# Design review: a nanobody against a Snodgrassella integrase arm-type domain

An arginine stands out on the target's surface, a long, charged side chain on a strand that also carries a threonine flanked by leucines. The target is an integrase arm-type DNA-binding domain-containing protein from Snodgrassella, possibly just one domain of it. The binder is a 123-residue nanobody.

Target sequence: MAVHSGKRLTDSKLRNIAPNSNQLTSSSVAGLVFKPSSCTKGTGAWILHYYDKFSKKRTKLTLRHYPKMGIAAAEEEAKFLRAALK

Starting design: QVQLVESGGGLVQAGGSLRLSCAASGRISDIQAYAWFRQAPGKEREFVAAVIGDRITAYADSVKGRFTISRDNAKNTVFLQMNSLKPEDTAVYYCAASKIVLSPGSAEDVSYWGQGTQVTVSS

Co-folded model of the target and the binder:
């Protein structure tokens, strides 16, 4: 119900992100987060969190890492995975 | 620290069926996806099928409708049921496992490979 008004993720924000910063949530795809690296500036993992109604547990999928997988590619992959999980 | 051991390959006539098995052992809790790839002589390894997470499946167009990937989490085993086999399916079939979600067709995402099992389909 609530409309989120968070800003879209941008490359300028991600390429400058400090190691061990807090995770960032995608405003475009539910459950998709960016987890910054613990040791390298401007890098991190794309993670898709979801509830699996068949196994009755919350779980996650780890996608490729930024910058090799950019924001648009991560959001596209996450949309595909969420559709397959319905 | 993950071992994959394939079995079930062999010689079969066109139109026949085979079921491949892949037993996974070691530190498998980190595995996000399992897949089958195949490699015919003189060709690159090509994607066949994958299971991502618990139940998301993907197939190469050339095998859709004929092959089925599945996994038995209790036995840490991945299967490839191959029906309606054609001579073009002749290849070494490799079990693969990845610590990340596999992109269809991308062997570079694979973390661990099995040794392969030969499938030969005669006409």
């Amino acid at each position: 119900m609530a409309v989120h008004s968070g800003k879209r993720l941008t490359d300028s924000k991600l390429r400058n992100i400090a190691p061990n910063s807090n995770q960032l949530t995608s405003s475009s795809v539910a459950g998709l987060v960016f987890k910054p690296s613990s040791c390298t500036k401007g890098t991190g993992a794309w993670i898709l969190h979801y509830y699996d109604k068949f196994s009755k547990k919350r779980t996650k999928l780890t996608l490729r890492h930024y910058p090799k997988m950019g924001i648009a590619a991560a959001e596209e992959e996450a949309k595909f995975l969420r559709a397959a999980l319905k | 620290q993950v071992q994959l051991v394939e079995s079930g390959g062999g010689l079969v006539q066109a139109g026949g069926s085979l079921r491949l098995s892949c037993a996974a052992s070691g530190r498998i809790s980190d595995i996000q996806a399992y897949a089958w790839f195949r490699q015919a002589p003189g060709k690159e390894r090509e994607f066949v099928a994958a299971v991502i997470g618990d139940r998301i499946t993907a197939y190469a167009d050339s095998v859709k409708g004929r092959f089925t990937i599945s996994r038995d989490n209790a036995k840490n085993t991945v299967f490839l049921q191959m029906n309606s086999l054609k001579p073009e399916d002749t290849a070494v079939y490799y079990c693969a496992a990845s610590k990340i979600v596999l992109s269809p067709g991308s062997a570079e995402d694979v973390s661990y490979w099995g040794q392969g099992t030969q499938v030969t389909v005669s006409s």

Every structure, gain and loss described here is a computational estimate, not a measurement. Numbering is sequential along each chain and follows no antibody scheme. Each round makes substitutions in the parent, the best design so far.

At the start, the binder's CDR3 loop lies along that strand. Its Ile100 rests on target Thr62, Leu63 and Arg64, its Val101 makes a backbone hydrogen bond with Thr62, and its Asp109 forms a salt bridge with Arg64. Gln32 of CDR1 also bonds to the Thr62 backbone. CDR2 spans the target's Asp52 loop and the helix bearing Leu81, Ala84 and Leu85.

## The strand and the adjoining helix

Round 1 is p.Ile52Val+p.Asp109Leu, and predicted binding is weakened relative to the parent. Binder Ile52, in CDR2, sits against target Leu61, and valine shortens that side chain. Leucine at 109 removes a negative charge paired with target Arg64. The variant has no reliable pose, so the cost cannot be assigned to either change.

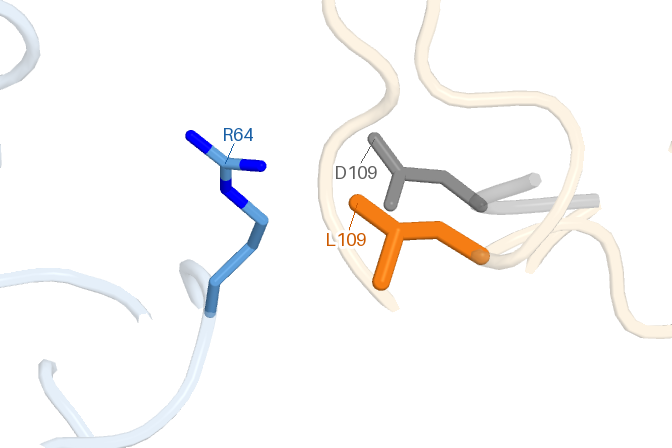
Binder p.Asp109Leu beside target Arg64, with the old side chain gray, the new one orange and target residues blue. Throughout, dashed lines are the polar contacts of just the one model drawn; the text counts only contacts that most of the models share.

Round 2 gives mutant p.Ile56Val+p.Ser106Arg; predicted target binding is greatly enhanced. In CDR3, Ser106 only grazes target Arg64, whereas Arg106 lies against it and forms a salt bridge with target Glu77. Arginines can stack despite their like charges, especially with a carboxylate nearby. In CDR2, Val56 keeps target Ala84 and Leu85 but gives up Leu81, which binder Ile52 now touches. Binder Ser103 also gains a hydrogen bond to Glu77. The contacts around Glu77 plausibly explain the gain, though neither substitution is tested alone. Both carry forward in the new parent.

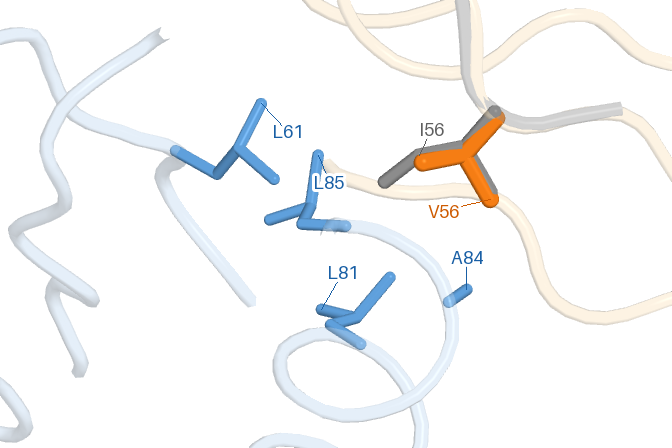
Binder p.Ile56Val among target Leu61, Leu81, Ala84 and Leu85.

As long as round 3's p.Arg55Lys+p.Ile100Met+p.Asp109Pro is included, the binder is expected to fall far below the parent. Binder Arg55 pairs with target Asp52, while Ile100 and Asp109 hold the target strand. Lysine keeps the charge but changes its geometry, methionine is more flexible than isoleucine, and proline removes an acid while constraining the backbone. No dependable structure shows which matters most.

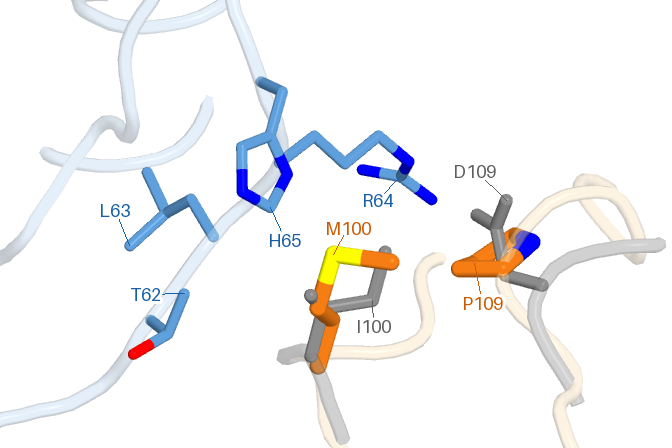
Binder p.Ile100Met+p.Asp109Pro along target Thr62, Leu63, Arg64 and His65.

Round 4 is p.Ala58Leu+p.Arg106Ser, and computed binding is much weaker than the parent's. Binder Leu58 reaches target Phe80, where alanine has no stable contact, and binder Gln32 gains a hydrogen bond to target Thr62. Serine at 106, however, gives up the bridge to target Glu77. Binder Ser103 loses Glu77 too, and binder Glu108 loses its salt bridge with target Arg64. The added hydrophobic contact apparently cannot make up for this polar network.

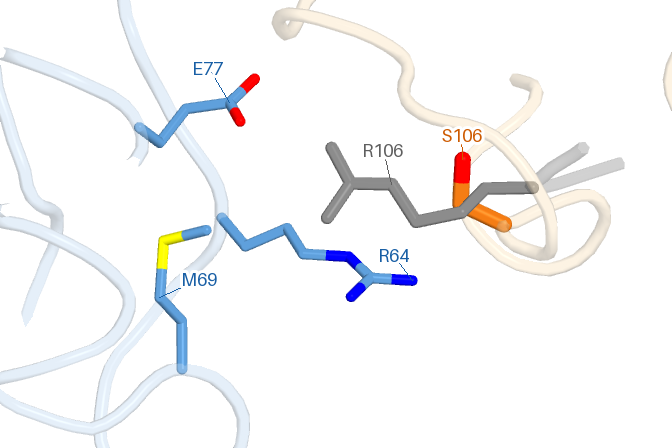
Binder p.Arg106Ser near target Arg64, Met69 and Glu77.

Round 5 gives mutant p.Arg55Leu+p.Ile100Glu+p.Asp109Trp; modelled binding is sharply diminished. The binder side chains at 55 and 109 can no longer form salt bridges with target Asp52 and Arg64. Glutamate also puts a charge where Ile100 covers target Leu63. Any of these could hurt, and the variant cannot be placed with confidence.

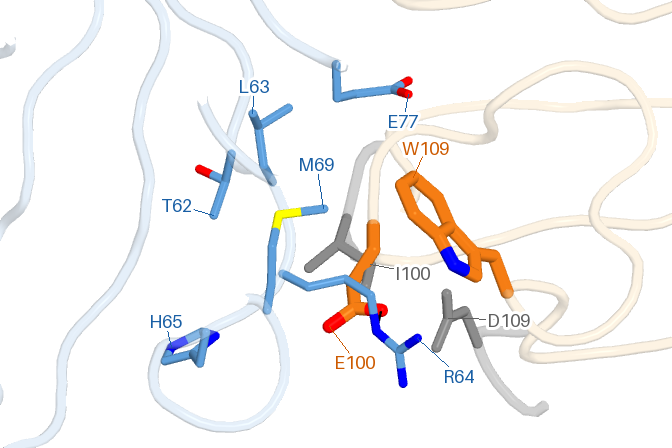
Binder p.Ile100Glu+p.Asp109Trp with target Thr62, Leu63, Arg64 and Glu77.

With round 6's p.Arg55Gly+p.Val56Ile, the binder is expected to underperform the parent by a wide margin. Binder Arg55 pairs with target Asp52, leans on Phe54 and bonds to the Leu85 backbone, and glycine keeps none of this. The restored Ile56 touches only target Leu85. In CDR3, Ser103 and Arg106 both lose target Glu77, suggesting that a change in CDR2 can shift the seating of the whole binder.

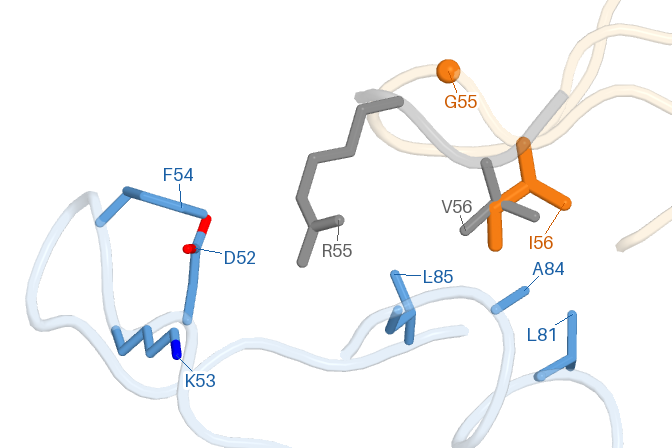
Binder p.Arg55Gly+p.Val56Ile with target Asp52, Phe54, Leu81 and Leu85.

## Around target Arg64

Round 7 is p.Gln32Arg+p.Ile100Val+p.Arg106Glu, and predicted binding is greatly weakened relative to the parent. Binder Gln32 fits against target Leu61 and Thr62, where arginine needs more room. Valine trims the cover over the strand, and glutamate at 106 would face the like charge of target Glu77. These remain inferences, since the pose is uncertain.

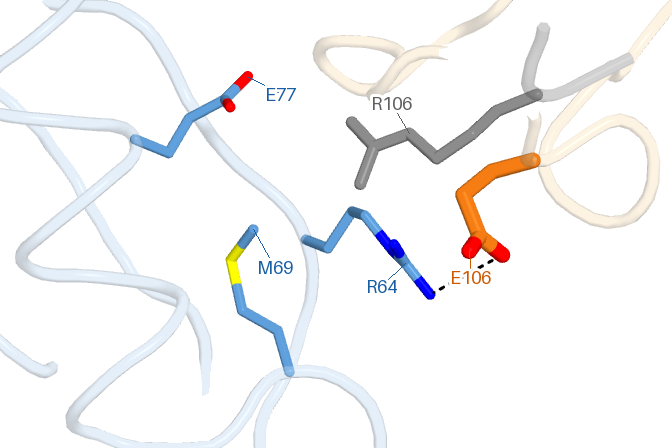
Binder p.Arg106Glu near target Arg64, Met69 and Glu77.

Round 8 gives mutant p.Lys99Ser+p.Glu108Thr; computed binding is strongly diminished. In the parent's CDR3, Lys99 merely brushes target Thr62, while Glu108 pairs with target Arg64. Losing that acid is the simplest explanation, but the lysine may help shape the loop, and no trustworthy pose separates the two.

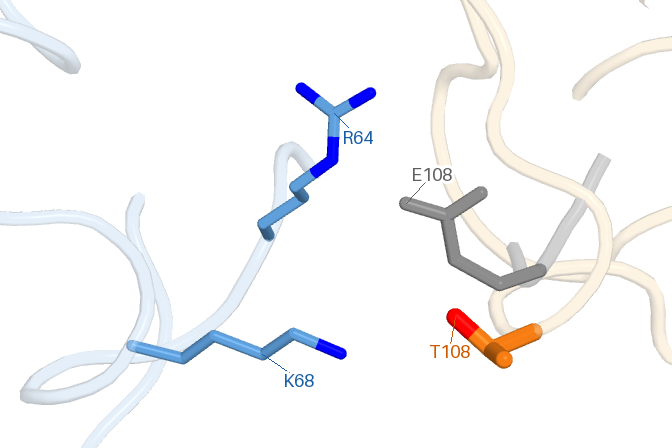
Binder p.Glu108Thr beside target Arg64 and Lys68.

## CDR2 between the helix and the target's Asp52 loop

As long as round 9's p.Ile52Thr+p.Val56Tyr is included, the binder is predicted to trail the parent badly. Binder Ile52 contacts target Leu61 and Leu81, whereas threonine hardly reaches Leu61. Binder Tyr56 spreads over target Phe80, Leu81 and Ala84 but leaves Leu85, and binder Ser103 and Arg106 lose target Glu77. The large ring may win its place on the helix by displacing CDR3.

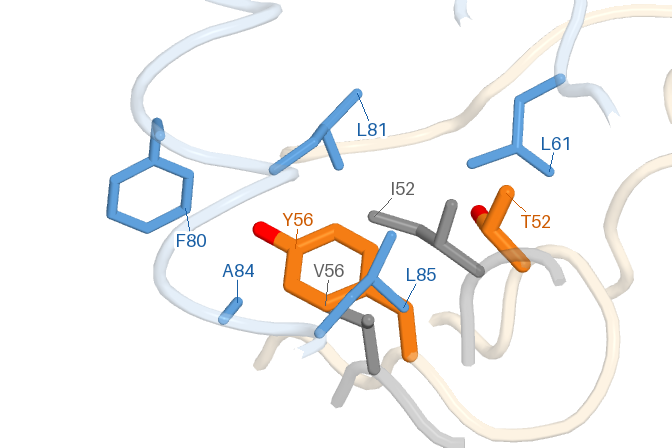
Binder p.Ile52Thr+p.Val56Tyr among target Leu61, Phe80, Leu81, Ala84 and Leu85.

Round 10 is p.Arg55Trp+p.Arg106Tyr, and modelled binding is far weaker than the parent's. Neutral aromatic rings replace the arginines that pair with target Asp52 and Glu77. No convincing pose emerges, so lost charge cannot be told apart from poor fit at either position.

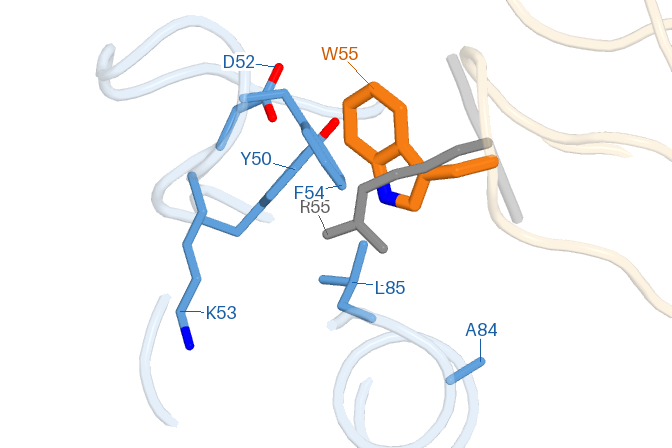
Binder p.Arg55Trp with target Tyr50, Asp52, Phe54 and Leu85.

Round 11 gives mutant p.Arg55Lys+p.Arg106Gln; predicted binding is greatly diminished. Binder Lys55 still touches target Phe54 and bonds to the Leu85 backbone, but misses Asp52 despite its charge. Binder Gln106 stays against target Arg64 without a bridge to Glu77, and binder Ile52 slips off target Leu81. Much of the packing survives, which points to the lost salt bridges as a likely cost.

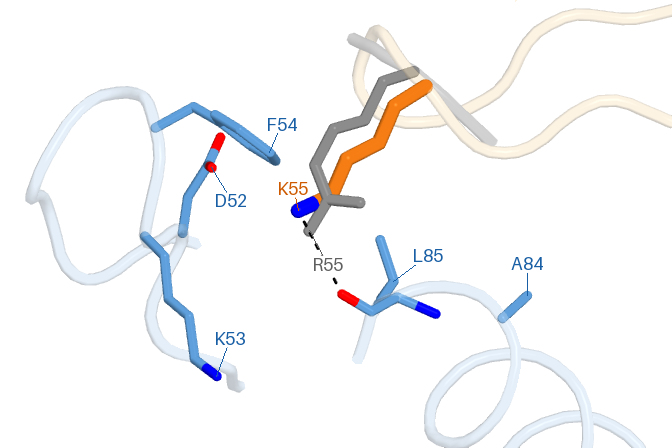
Binder p.Arg55Lys with target Asp52, Lys53, Phe54 and Leu85.

With round 12's p.Gly53Ser+p.Arg55Lys+p.Ile100Thr, the binder is expected to do far worse than the parent. Binder Gly53 skims target Leu61 and may leave little room for a side chain. Lys55 may again miss target Asp52, and threonine at 100 offers the strand less hydrophobic surface. The complex is too uncertain to confirm any of this.

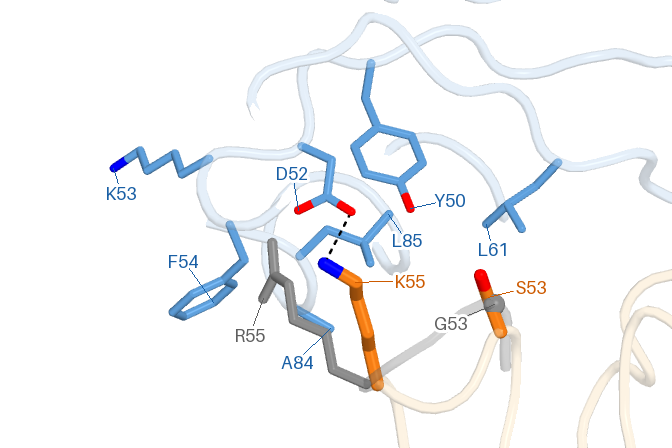
Binder p.Gly53Ser+p.Arg55Lys with target Asp52, Phe54, Leu61 and Leu85.

Round 13 is p.Asp54Asn+p.Arg55Tyr+p.Ala107Glu, and predicted binding is improved relative to the parent. Binder Asp54 sits close to the like charge of target Asp52, and asparagine makes a hydrogen bond there instead. Binder Tyr55 gives up the salt bridge but lies across target Asp52, Lys53, Phe54 and Leu85, keeping the bond to the Leu85 backbone. A positive charge at 55 may matter less once the neighbouring binder acid is gone. Binder position 107 makes no lasting contact before or after. All three substitutions pass into the new parent, their separate contributions unknown.

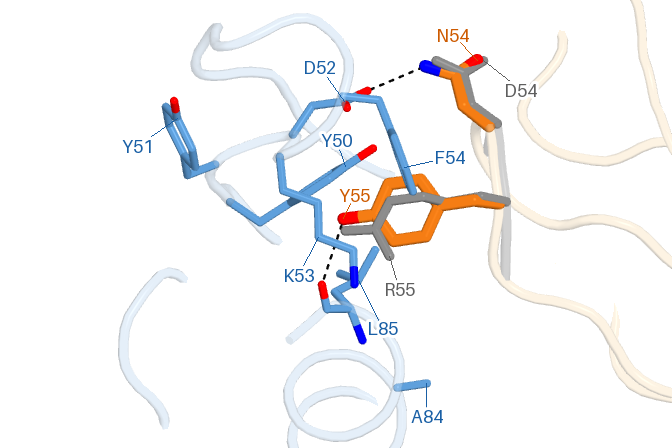
Binder p.Asp54Asn+p.Arg55Tyr with target Asp52, Lys53, Phe54 and Leu85.

## The CDR2 and CDR3 flanks

Round 14 gives mutant p.Tyr55Phe+p.Ile100Arg+p.Arg106Lys; computed binding is sharply diminished. Phenylalanine keeps the ring that meets the target loop but drops its hydroxyl. Arginine at 100 brings positive charge toward target Arg64, and lysine at 106 lacks the flat end suited to stacking on it. Without a settled pose, none can be singled out.

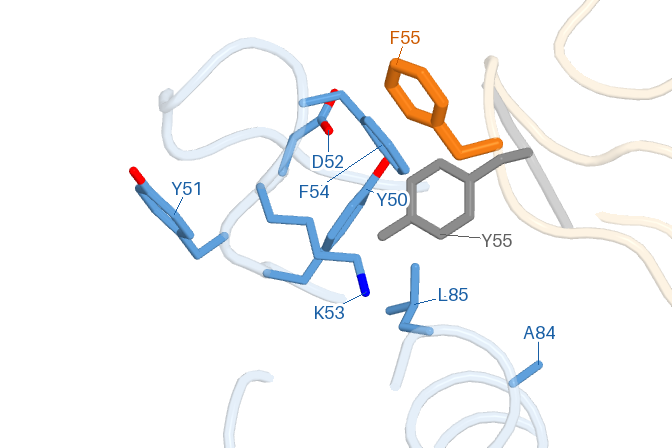
Binder p.Tyr55Phe with target Tyr50, Asp52, Lys53, Phe54 and Leu85.

As long as round 15's p.Arg106Glu+p.Glu108Asp is included, the binder is predicted to lag far behind the parent. Binder Glu106 loses target Glu77 and scarcely meets Arg64, despite their opposite charges. Binder Glu108 bridges to target Arg64 and Lys68, but the shorter aspartate holds neither. Binder Ser103 switches from Glu77 to Arg64, and Asp109 loses its packing there. Reach appears to matter as well as charge.

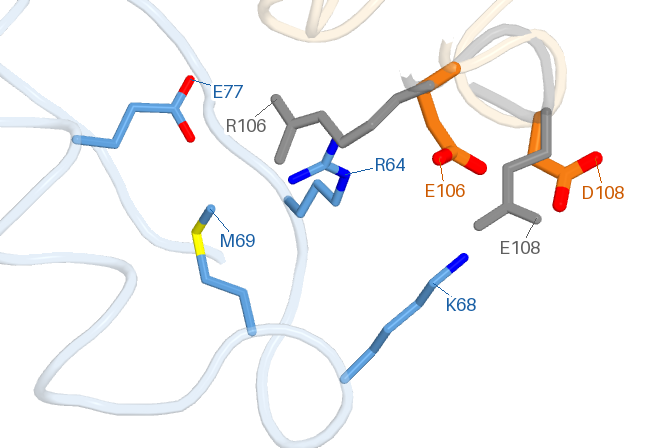
Binder p.Arg106Glu+p.Glu108Asp near target Arg64, Lys68, Met69 and Glu77.

Round 16 is p.Gly53Leu+p.Tyr55Lys, and modelled binding is much weaker than the parent's. Leucine adds bulk where glycine just reaches target Leu61, and lysine removes the ring covering the target's Asp52 loop. Crowding and lost packing are both plausible, but the binder's position is unresolved.

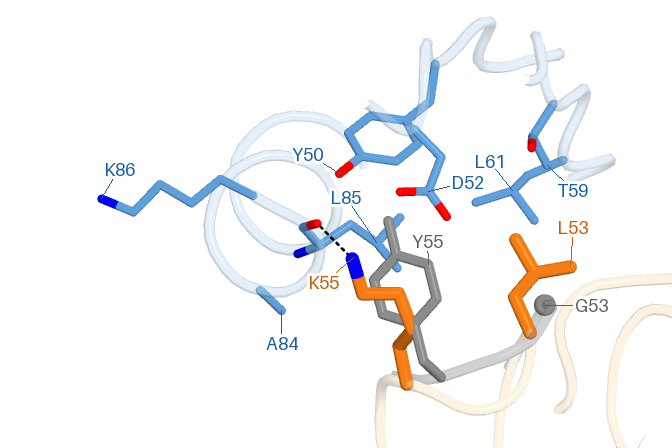
Binder p.Gly53Leu+p.Tyr55Lys with target Tyr50, Asp52, Leu61 and Leu85.

Round 17 gives mutant p.Ile52Asp+p.Ser103Val; predicted target binding is enhanced. The binder's new Asp52 rests on target Leu61, as isoleucine does. Binder Val103 gives up serine's hydrogen bond and only brushes target Glu77 and Phe80. These direct contacts do not explain the gain, which may come from CDR2 resettling. There, Asn54 gains packing against target Phe54, Tyr55 bonds to the target Lys53 backbone, and Thr57 meets target Ala84 as Val56 leaves Ala84 and Leu85. This variant becomes the parent.

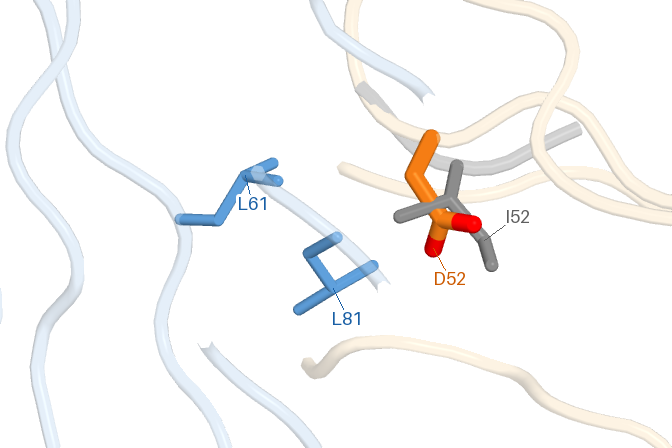
Binder p.Ile52Asp beside target Leu61 and Leu81.

With round 18's p.Asn54His+p.Ala58Pro, the binder is expected to fall far short of the parent. Histidine loses asparagine's hydrogen bond to target Asp52 and its contact with Phe54. Binder Pro58 gains target Phe80 and Ala84, and Val56 gains target Tyr50, Leu61 and Leu85, but Tyr55 lets go of target Tyr50 and Lys53. Extra hydrophobic contact seems a poor trade for the fit against the loop.

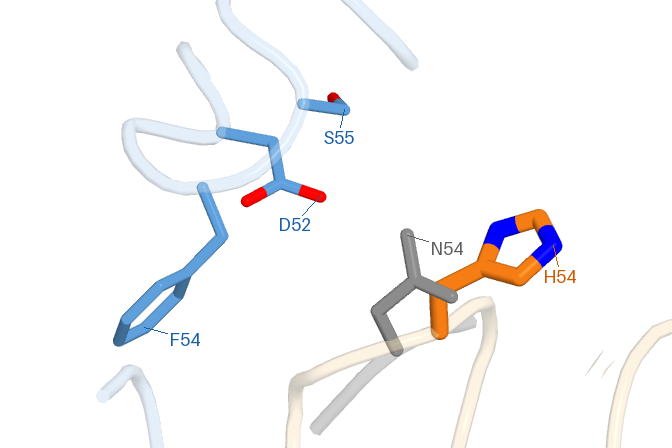
Binder p.Asn54His beside target Asp52, Phe54 and Ser55.

Round 19 is p.Gln32Ala+p.Asn54Ser, and computed binding is greatly weakened relative to the parent. Alanine cannot make glutamine's side-chain bond to the target Thr62 backbone, and serine may be too short to replace asparagine at target Asp52 and Phe54. No reliable pose is available to apportion the loss.

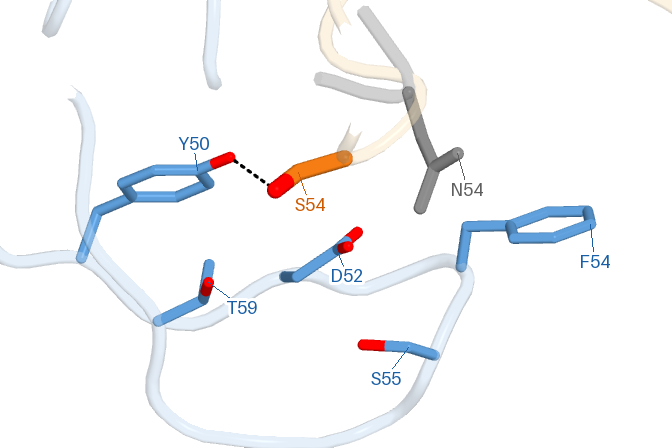
Binder p.Asn54Ser with target Tyr50, Asp52, Phe54 and Ser55.

## The whole interface

The best design is the round 17 variant, which differs from the start by p.Ile52Asp+p.Asp54Asn+p.Arg55Tyr+p.Ile56Val+p.Ser103Val+p.Ser106Arg+p.Ala107Glu. It is predicted to bind far better than the starting design, and its interface is modelled with confidence.

Final design: QVQLVESGGGLVQAGGSLRLSCAASGRISDIQAYAWFRQAPGKEREFVAAVDGNYVTAYADSVKGRFTISRDNAKNTVFLQMNSLKPEDTAVYYCAASKIVLVPGREEDVSYWGQGTQVTVSS

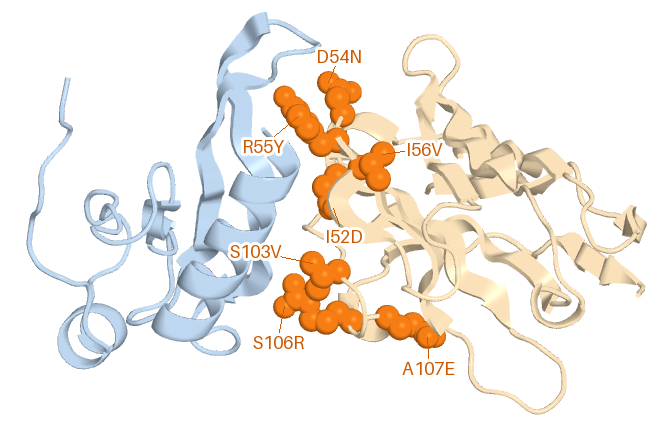
The final complex, with the target pale blue, the binder pale orange and side chains that differ from the start as orange spheres.

Every round changes several residues, so the preferences at single positions are inferred. Along the target strand, the predictions favor hydrophobic Ile100 and Val101 in the binder, with Val101 and Gln32 bonding to the backbone of target Thr62. Val101 itself is never varied. Around target Arg64, they favor binder Arg106, which also reaches target Glu77, together with the acids Glu108 and Asp109. At the target's Asp52 loop, they favor a neutral amide at binder position 54 and tyrosine at 55, next to an unchanged Gly53. Binder position 52 need not be hydrophobic, at least alongside Val103.

The predictions disfavor combinations that replace the binder's Gln32, Ile100 or Arg106, remove or shorten its acids facing target Arg64, or add a side chain at its position 53. They also disfavor reaching for target Phe80 with larger residues at binder positions 56 or 58 at the expense of polar contacts with target Glu77 or the Asp52 loop.